# Engineering an antibody Fv against a bacterial Rieske domain

A tryptophan, set in a loop between a methionine and a histidine, marks the binding site on this bacterial Rieske domain-containing protein. Several acidic residues lie nearby. Nothing here has been assayed: all structures and all effects on binding are a model's predictions.

Target sequence: MSDVERKIKKIKVAHVEDVQENQAIGIEVEGISFLIVKKDGKIYVFEDRCSHQEMPISENYDLEGGKLICMWHGAEFELETGKNLSMPAPAPIKKFETEINNGEIFVIIE

Starting Fv: VH: EVQLVESGGGLVQPGGSLRLSCAASGFTSSIPFMSWVRQAPGKGLEWVATILLSPGRAYYLDSVKGRFTISRDSSKNTLYLQMNSLRAEDTAVYYCAPVDLGAFAYWGQGTLVTVSS VL: DIQMTQSPSSLSASVGDRVTITCKASQNIYSILAWYQQKPGKAPKTLIYLASTLQTGVPSRFSGSGSGTDFTLTISSLQPEDFATYFCLQNHRNIFTFGQGTKVEIK

Folding the sequences together gives this model.
Amino acid sequence: MSDVERKIKKIKVAHVEDVQENQAIGIEVEGISFLIVKKDGKIYVFEDRCSHQEMPISENYDLEGGKLICMWHGAEFELETGKNLSMPAPAPIKKFETEINNGEIFVIIE
Amino acid sequence: EVQLVESGGGLVQPGGSLRLSCAASGFTSSIPFMSWVRQAPGKGLEWVATILLSPGRAYYLDSVKGRFTISRDSSKNTLYLQMNSLRAEDTAVYYCAPVDLGAFAYWGQGTLVTVSS
Amino acid sequence: DIQMTQSPSSLSASVGDRVTITCKASQNIYSILAWYQQKPGKAPKTLIYLASTLQTGVPSRFSGSGSGTDFTLTISSLQPEDFATYFCLQNHRNIFTFGQGTKVEIK
Repeated sequence: MSDVERKIKKIKVAHVEDVQENQAIGIEVEGISFLIVKKDGKIYVFEDRCSHQEMPISENYDLEGGKLICMWHGAEFELETGKNLSMPAPAPIKKFETEINNGEIFVIIE
Repeated sequence: EVQLVESGGGLVQPGGSLRLSCAASGFTSSIPFMSWVRQAPGKGLEWVATILLSPGRAYYLDSVKGRFTISRDSSKNTLYLQMNSLRAEDTAVYYCAPVDLGAFAYWGQGTLVTVSS
Repeated sequence: DIQMTQSPSSLSASVGDRVTITCKASQNIYSILAWYQQKPGKAPKTLIYLASTLQTGVPSRFSGSGSGTDFTLTISSLQPEDFATYFCLQNHRNIFTFGQGTKVEIK
């Protein structure tokens, strides 16, 4: 069977300077709502949708101790993985793989 | 019917301590955040502290950090505010108010704290 | 820290008047803004949350609008029972800030 090349799409979502240390921003690109987080110099990108009631995390959040906290109802997620850590979140939030090229943040979509 | 009843207010000298309580009942669902809000006589409203239901994470007005501790007893559905090292500027009516959707959804009737020599 | 500028500080109006109160935030707070009514000697009462959603039991003459930094509370036809002080509230990164209040007096 011939190898089937997977199509990998990269989407520019922001510049690293668009988000400050210990901050998050929300941006919609190509119909997807992205949450972009900068913490300890690292960039994390998730879908901007809390797994509890789908509220936009970018509008009401906290960052503490390696956790992303949706402050709509207090759901906690692990920043490194998007894994849900507390009630009321029933599931992880989707985390995207990222590349930074010349200061621009790209997310990898399949 | 939602009910919030604050108690524990009174007259105390500067440097003293008080513990406020708020008995909460009548909620049809869990309220993720509980808060204390105060109002000095003739002044506006000022947020003091908020505690999340899980995992008990708390947030404070800068001027009360290190002096005030918010806590709750989920088995009794009761909110507390331990106030230490009280100052004259802490004189206020203290309200218990749950948070929902970024706002204080309900309010108790308040309990008066007076800090005076 | 987010500063909330509420205006006017006070106003006088007649029964039946349209009354408008504004709050301006020093930075974007999306639509996470609430409005409260407080009568002398009473606890505050919730009128509006999420900028425009009316709390259950609040008369329809009250409405809220705005997003981002500029927000408005409107009383479409002022009633005698609307004599009160009105406050806006924002929530950002676990800090709640009230506006300084607007006293509405009935002529």

Numbering runs sequentially along each chain and follows no antibody convention. Binder residues are labelled VH or VL, and unlabelled residues belong to the target.

At the start, VL I32 and VL L50 lie against W72, while VH P32, VH F33 and VH L52 cover the neighbouring M71, H73 and G74. VH R57 forms salt bridges with E64 and E76, and CDR-L3 hydrogen-bonds along N60 to D62. Each mutant is made from, and compared with, the best design so far, called the baseline.

Mutant 1. With VH S54→Y, VL N91→A and VL N94→R, predicted binding goes up. VH Y54 reaches M87, where serine had no steady contact. VL R94 trades a hydrogen bond to D62 and contact with M71 for a salt bridge to D62, a natural pairing at an acidic site. VL A91 gives up a hydrogen bond to N60, but the backbone of VL R93 gains one. No single mutation can take the credit, and all three enter the baseline.

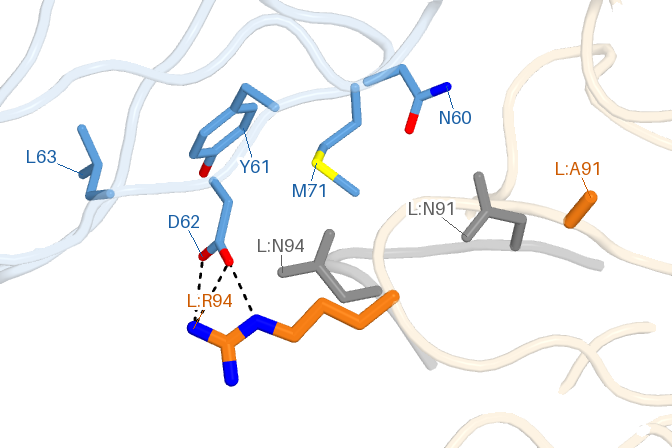
VL N94→R and VL N91→A beside target N60, D62 and M71, with old side chains gray, new ones orange and target residues blue. In every panel, a dashed line is a polar contact in that particular model; some don't hold up in repeat predictions, and the text doesn't count them.

Mutant 2. The combination VH Y54→V, VH Y59→F and VH L101→M gives predicted affinity on a par with the baseline. The short VH V54 loses M87 and only grazes G74 and S86. VH F59 rests on M71 as tyrosine did, and VH M101 keeps M55 while adding H73. Lost and gained packing may cancel, and the baseline stays.

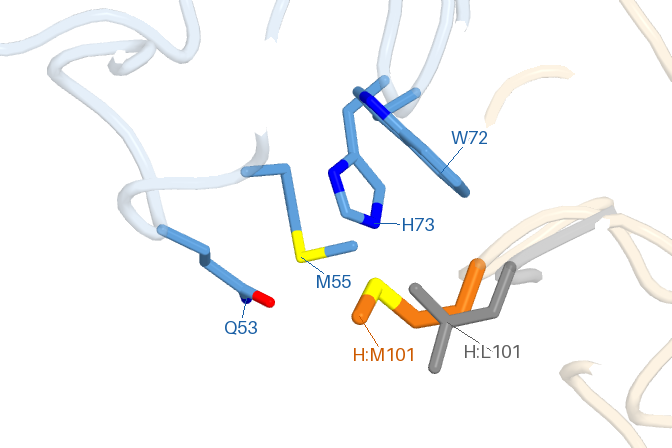
VH L101→M with target M55, W72 and H73.

Mutant 3. Per the model, VH Y54→S with VL H92→K and VL R93→G probably leaves recognition intact. VH S54 hydrogen-bonds to E76, and VH L53 takes over the contact with M87. VL K92 loses histidine's hydrogen bond to the E59 backbone. VL G93 gives up bonds to Y61 and D62 but keeps the one to N60, which needs no side chain. The new VH contacts may offset these losses; the mutations are not kept.

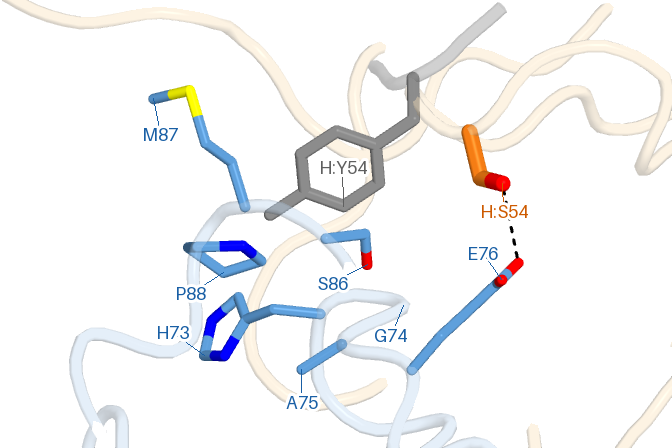
VH Y54→S with target E76, M87 and P88.

Mutant 4. In the mutant carrying VH Y54→V, VL I32→V and VL R94→S, the modelled interaction is preserved. VH V54 only brushes M87, and VL V32 holds W72 while shifting from N60 to E59. VL S94 still touches D62 but cannot form a salt bridge. Several hydrogen bonds disappear too, although VH L52 and VH Y59 gain packing. The contacts do not clearly explain this tolerance, and the baseline is unchanged.

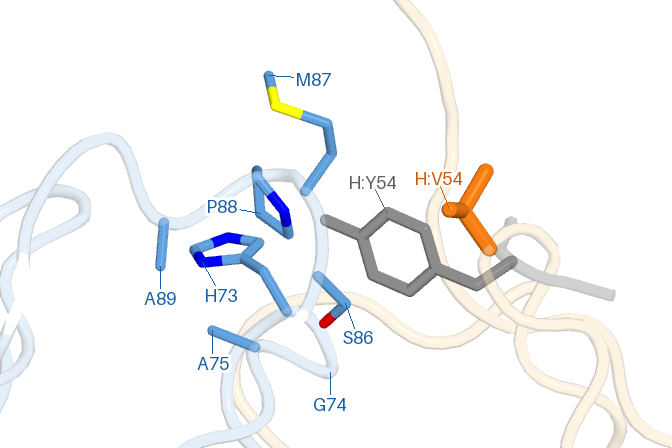
VH Y54→V with target G74, M87 and P88.

Mutant 5. Taken together, VH P55→S, VL Y30→W and VL I95→T are a winner for predicted binding. Proline had no steady contact, whereas the hydroxyl of VH S55 hydrogen-bonds to E76. VL W30 lies against E59 as tyrosine did, with a broader ring, and VL position 95 stays clear of the target. VH R57 now packs against E64 in place of a salt bridge. The new hydrogen bond and larger ring are plausible contributors, though neither is tested alone. This mutant becomes the baseline.

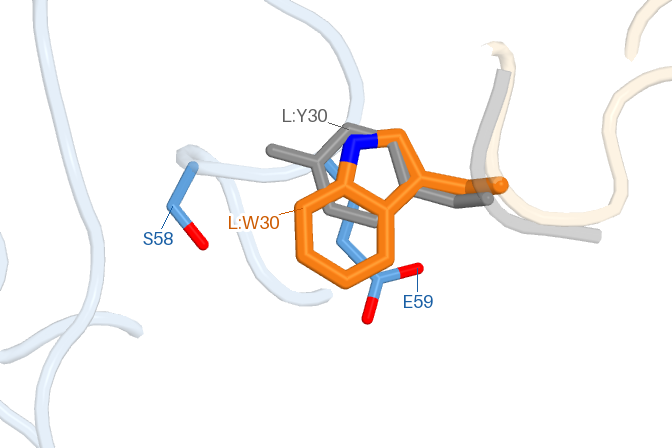
VL Y30→W with target S58 and E59.

Mutant 6. With VH V99→A and VL F96→Y, binding is predicted to go up. Neither position touches the target steadily, before or after, but VH F33 gains contact with W72. The effect may be indirect, through how the CDR3 loops support their neighbours. Both mutations are carried forward.

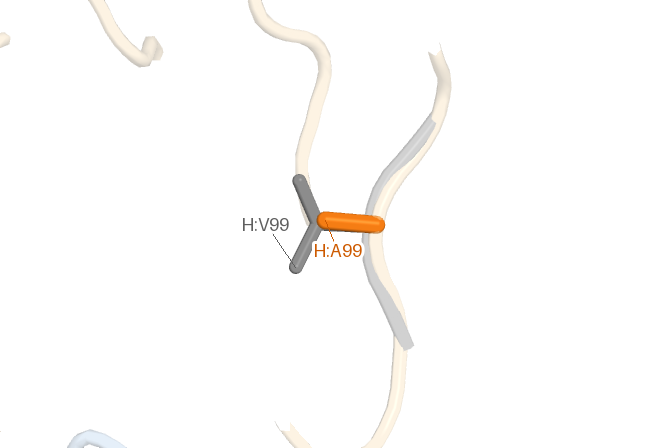
VH V99→A, with no target residue close enough to be drawn.

Mutant 7. The pair VH L101→N and VL I32→L yields about the same predicted affinity. VL L32 covers N60 and W72 as its isomer did. VH L101 only skims W72 and H73 in this baseline, so asparagine probably has little packing to lose. VH D100 drops its hydrogen bond to H73 without evident cost. Neither mutation is adopted.

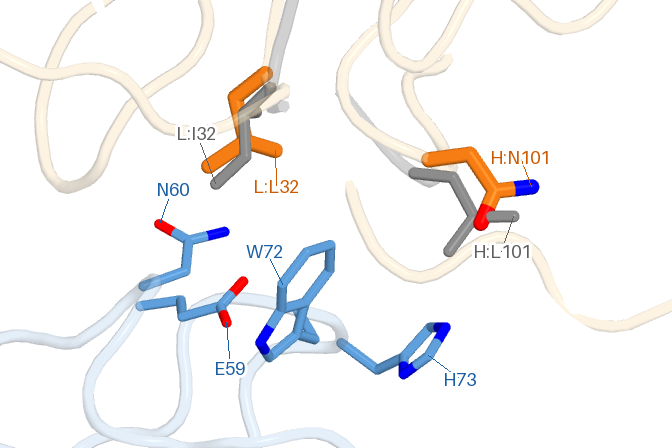
VL I32→L and VH L101→N with target N60, W72 and H73.

Mutant 8. According to the model, VH Y59→F with VH D100→S and VL I32→V probably impairs recognition. VH F59 keeps M71 but loses both packing and a hydrogen bond to D62. VH S100 still bonds to H73, VL V32 keeps W72 but not N60, and VH S55 lets go of E76. The missing tyrosine hydroxyl is a reasonable suspect: it had no bond to lose when removed in mutant 2. The other mutations may contribute, and the baseline stands.

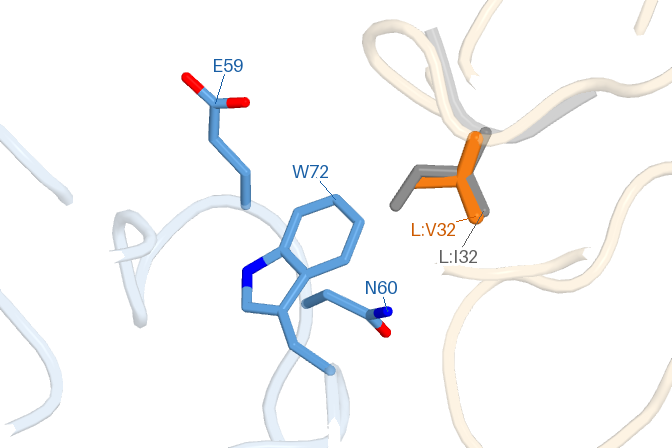
VL I32→V with target E59, N60 and W72.

Mutant 9. In the VH A105→D, VL S31→K, VL I32→L mutant, the computed interaction holds steady. Neither new charge finds a lasting partner on the target, which may be why they matter little. VL L32 again covers N60 and W72, although VL L50 slips off W72. The baseline is retained.

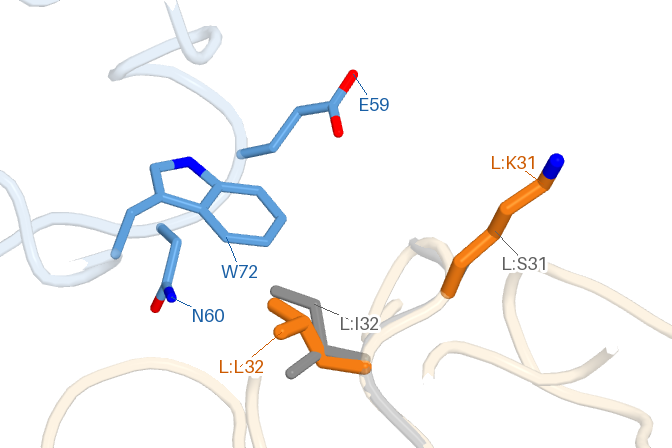
VL I32→L and VL S31→K with target E59, N60 and W72.

Mutant 10. The set VH L101→N, VL S31→K and VL I32→L is neutral for predicted binding. VH N101 and VL K31 make no steady contact, and VL L32 keeps isoleucine's partners. The links from VH D100 to H73, VL L50 to W72 and VL R94 to E64 all lapse, suggesting that none is indispensable. Nothing is carried forward.

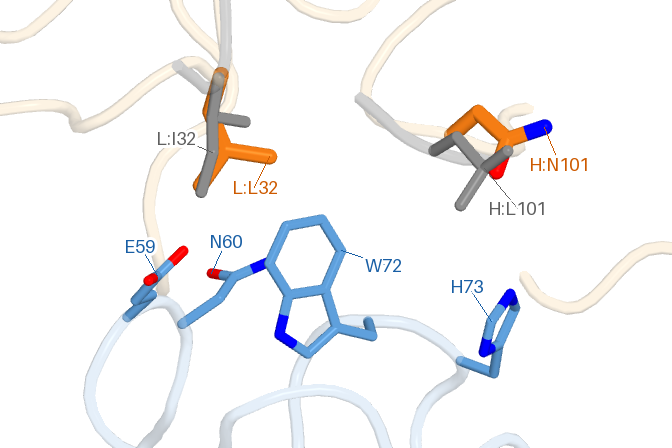
VL I32→L and VH L101→N with target E59, N60, W72 and H73.

Mutant 11. With VH A58→T and VL S31→K, predicted binding stays put. Neither position engages the target in either form, and the VL R94 salt bridge to E64 is lost. An added lysine seems to gain nothing from an acidic site unless it reaches a carboxylate. The baseline remains.

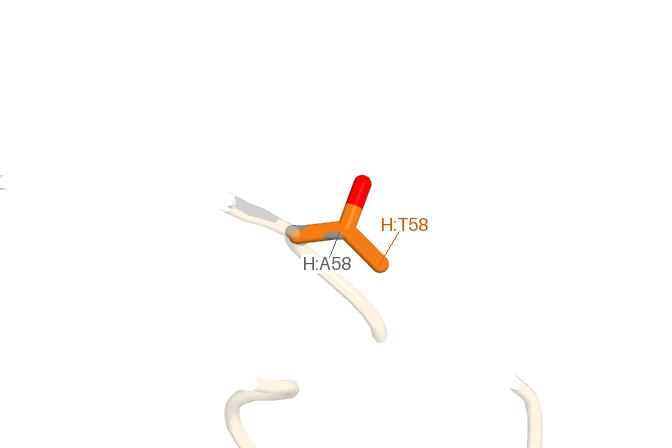
VH A58→T, which has no target residue near enough to show.

Mutant 12. Pairing VH A58→T with VL I32→L gives parity in predicted affinity. VH T58 stays out of contact, VL L32 preserves the packing on N60 and W72, and VH S55 adds packing against E76. Leucine and isoleucine appear interchangeable here, and the baseline keeps isoleucine.

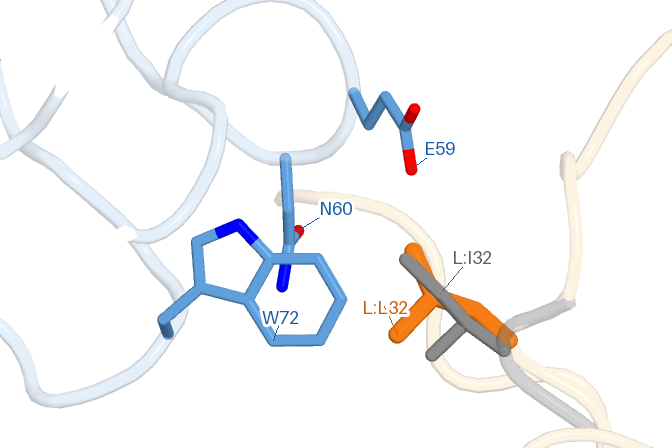
VL I32→L with target E59, N60 and W72.

Mutant 13. Per the model, VH R57→K with VL I32→D and VL L50→I probably impairs recognition severely. VH K57 keeps I69 and bridges to E64, but loses E76, while VL R94 loses E64. VL D32 barely reaches N60 or W72 and puts a negative charge near E59. VL I50 leaves the target altogether. Since VL L50 lost W72 harmlessly in mutants 9 and 10, the likelier causes are stripping both aliphatic contacts from the indole, the misplaced charge or the lost E76 bridge. The mutant is discarded.

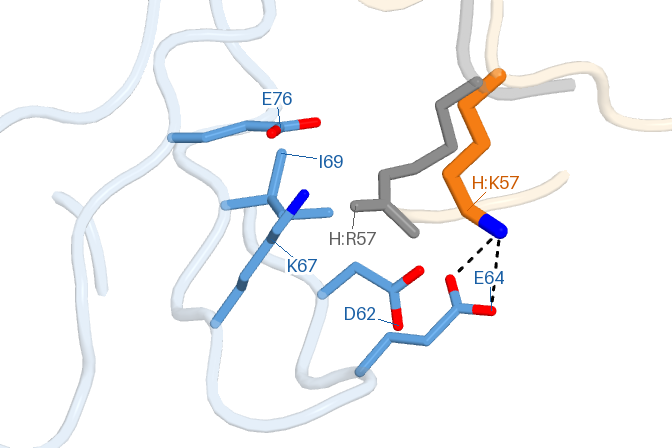
VH R57→K with target E64, K67, I69 and E76.

Mutant 14. In the VH A58→T, VH L101→N mutant, the predicted interaction is essentially unchanged. VH position 58 remains away from the target, and VH N101 grazes H73 much as leucine did. Both positions appear peripheral, and the baseline is kept.

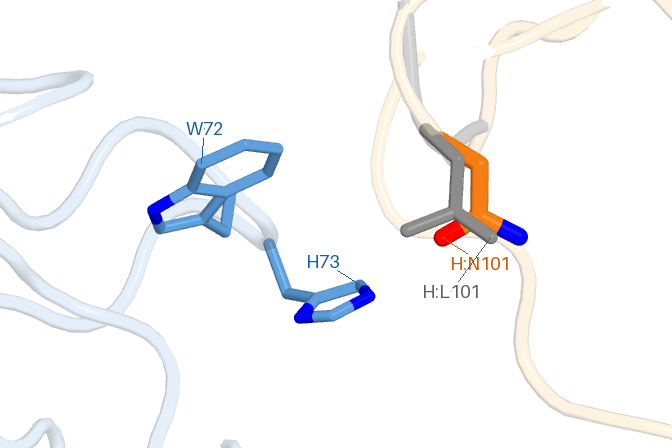
VH L101→N with target W72 and H73.

Mutant 15. As a set, VH Y59→S, VH D100→E and VL R93→S cause a large loss in predicted binding. VH S59 reaches neither D62 nor M71. VH E100 touches H73 without aspartate's hydrogen bond, and VL S93 keeps its bonds to N60 and Y61 but stops packing on Y61. Earlier mutants tolerated losing the H73 bond or the VL R93 side chain, so the missing VH Y59 ring is the leading suspect, though it is not isolated. The baseline stays.

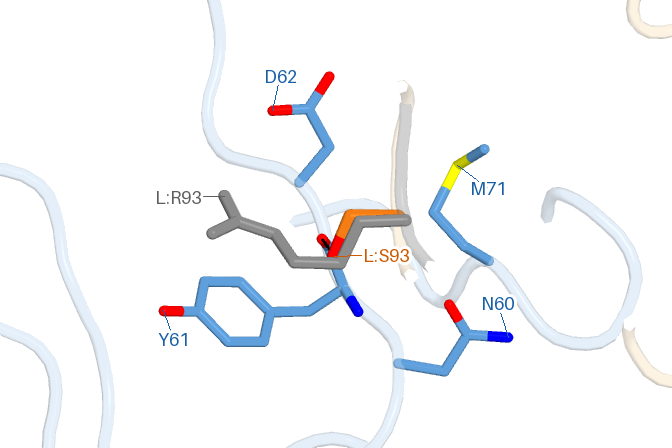
VL R93→S with target N60, Y61 and D62.

The best design is mutant 6, which is predicted to bind far better than the start, with a confidently modelled interface. It carries VH S54→Y, P55→S and V99→A, together with VL Y30→W, N91→A, N94→R, I95→T and F96→Y.

Final Fv: VH: EVQLVESGGGLVQPGGSLRLSCAASGFTSSIPFMSWVRQAPGKGLEWVATILLYSGRAYYLDSVKGRFTISRDSSKNTLYLQMNSLRAEDTAVYYCAPADLGAFAYWGQGTLVTVSS VL: DIQMTQSPSSLSASVGDRVTITCKASQNIWSILAWYQQKPGKAPKTLIYLASTLQTGVPSRFSGSGSGTDFTLTISSLQPEDFATYFCLQAHRRTYTFGQGTKVEIK

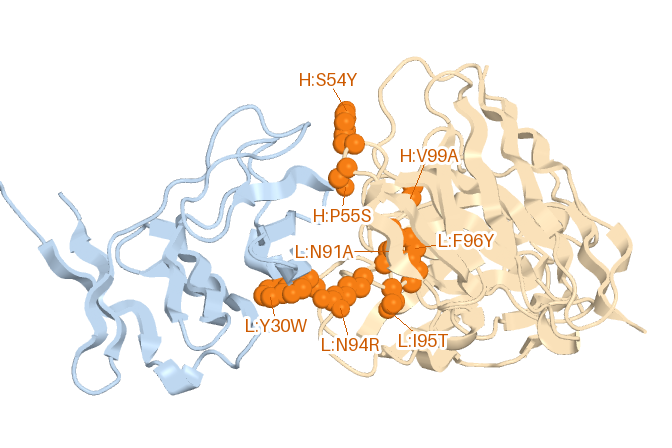
The final complex, with the target pale blue, the binder pale orange and side chains that differ from the start shown as orange spheres.

For this target, the predictions favor nonpolar cover over M71, W72 and H73. That means an aromatic at VH 33, isoleucine or leucine at VL 32, and support from the leucines at VH 52 and VL 50. Tyrosine suits VH 59, where its ring meets M71 and its hydroxyl meets D62.

Around this patch, the predictions favor partners that actually reach the acidic residues: arginine at VH 57 and serine at VH 55 for E76, arginine at VL 94 for D62 and E64, and a broad ring at VL 30 against E59. CDR-L3 should keep its hydrogen bonds along the E59 to Y61 stretch. VH 54, VH 58, VH 101 and VL 31 appear permissive.

The changes to avoid, each seen only in combination, are shrinking VH Y59, removing its hydroxyl when it bonds to D62, and putting an acid at VL 32 while giving up the VL L50 contact with W72 and the VH R57 bridge to E76.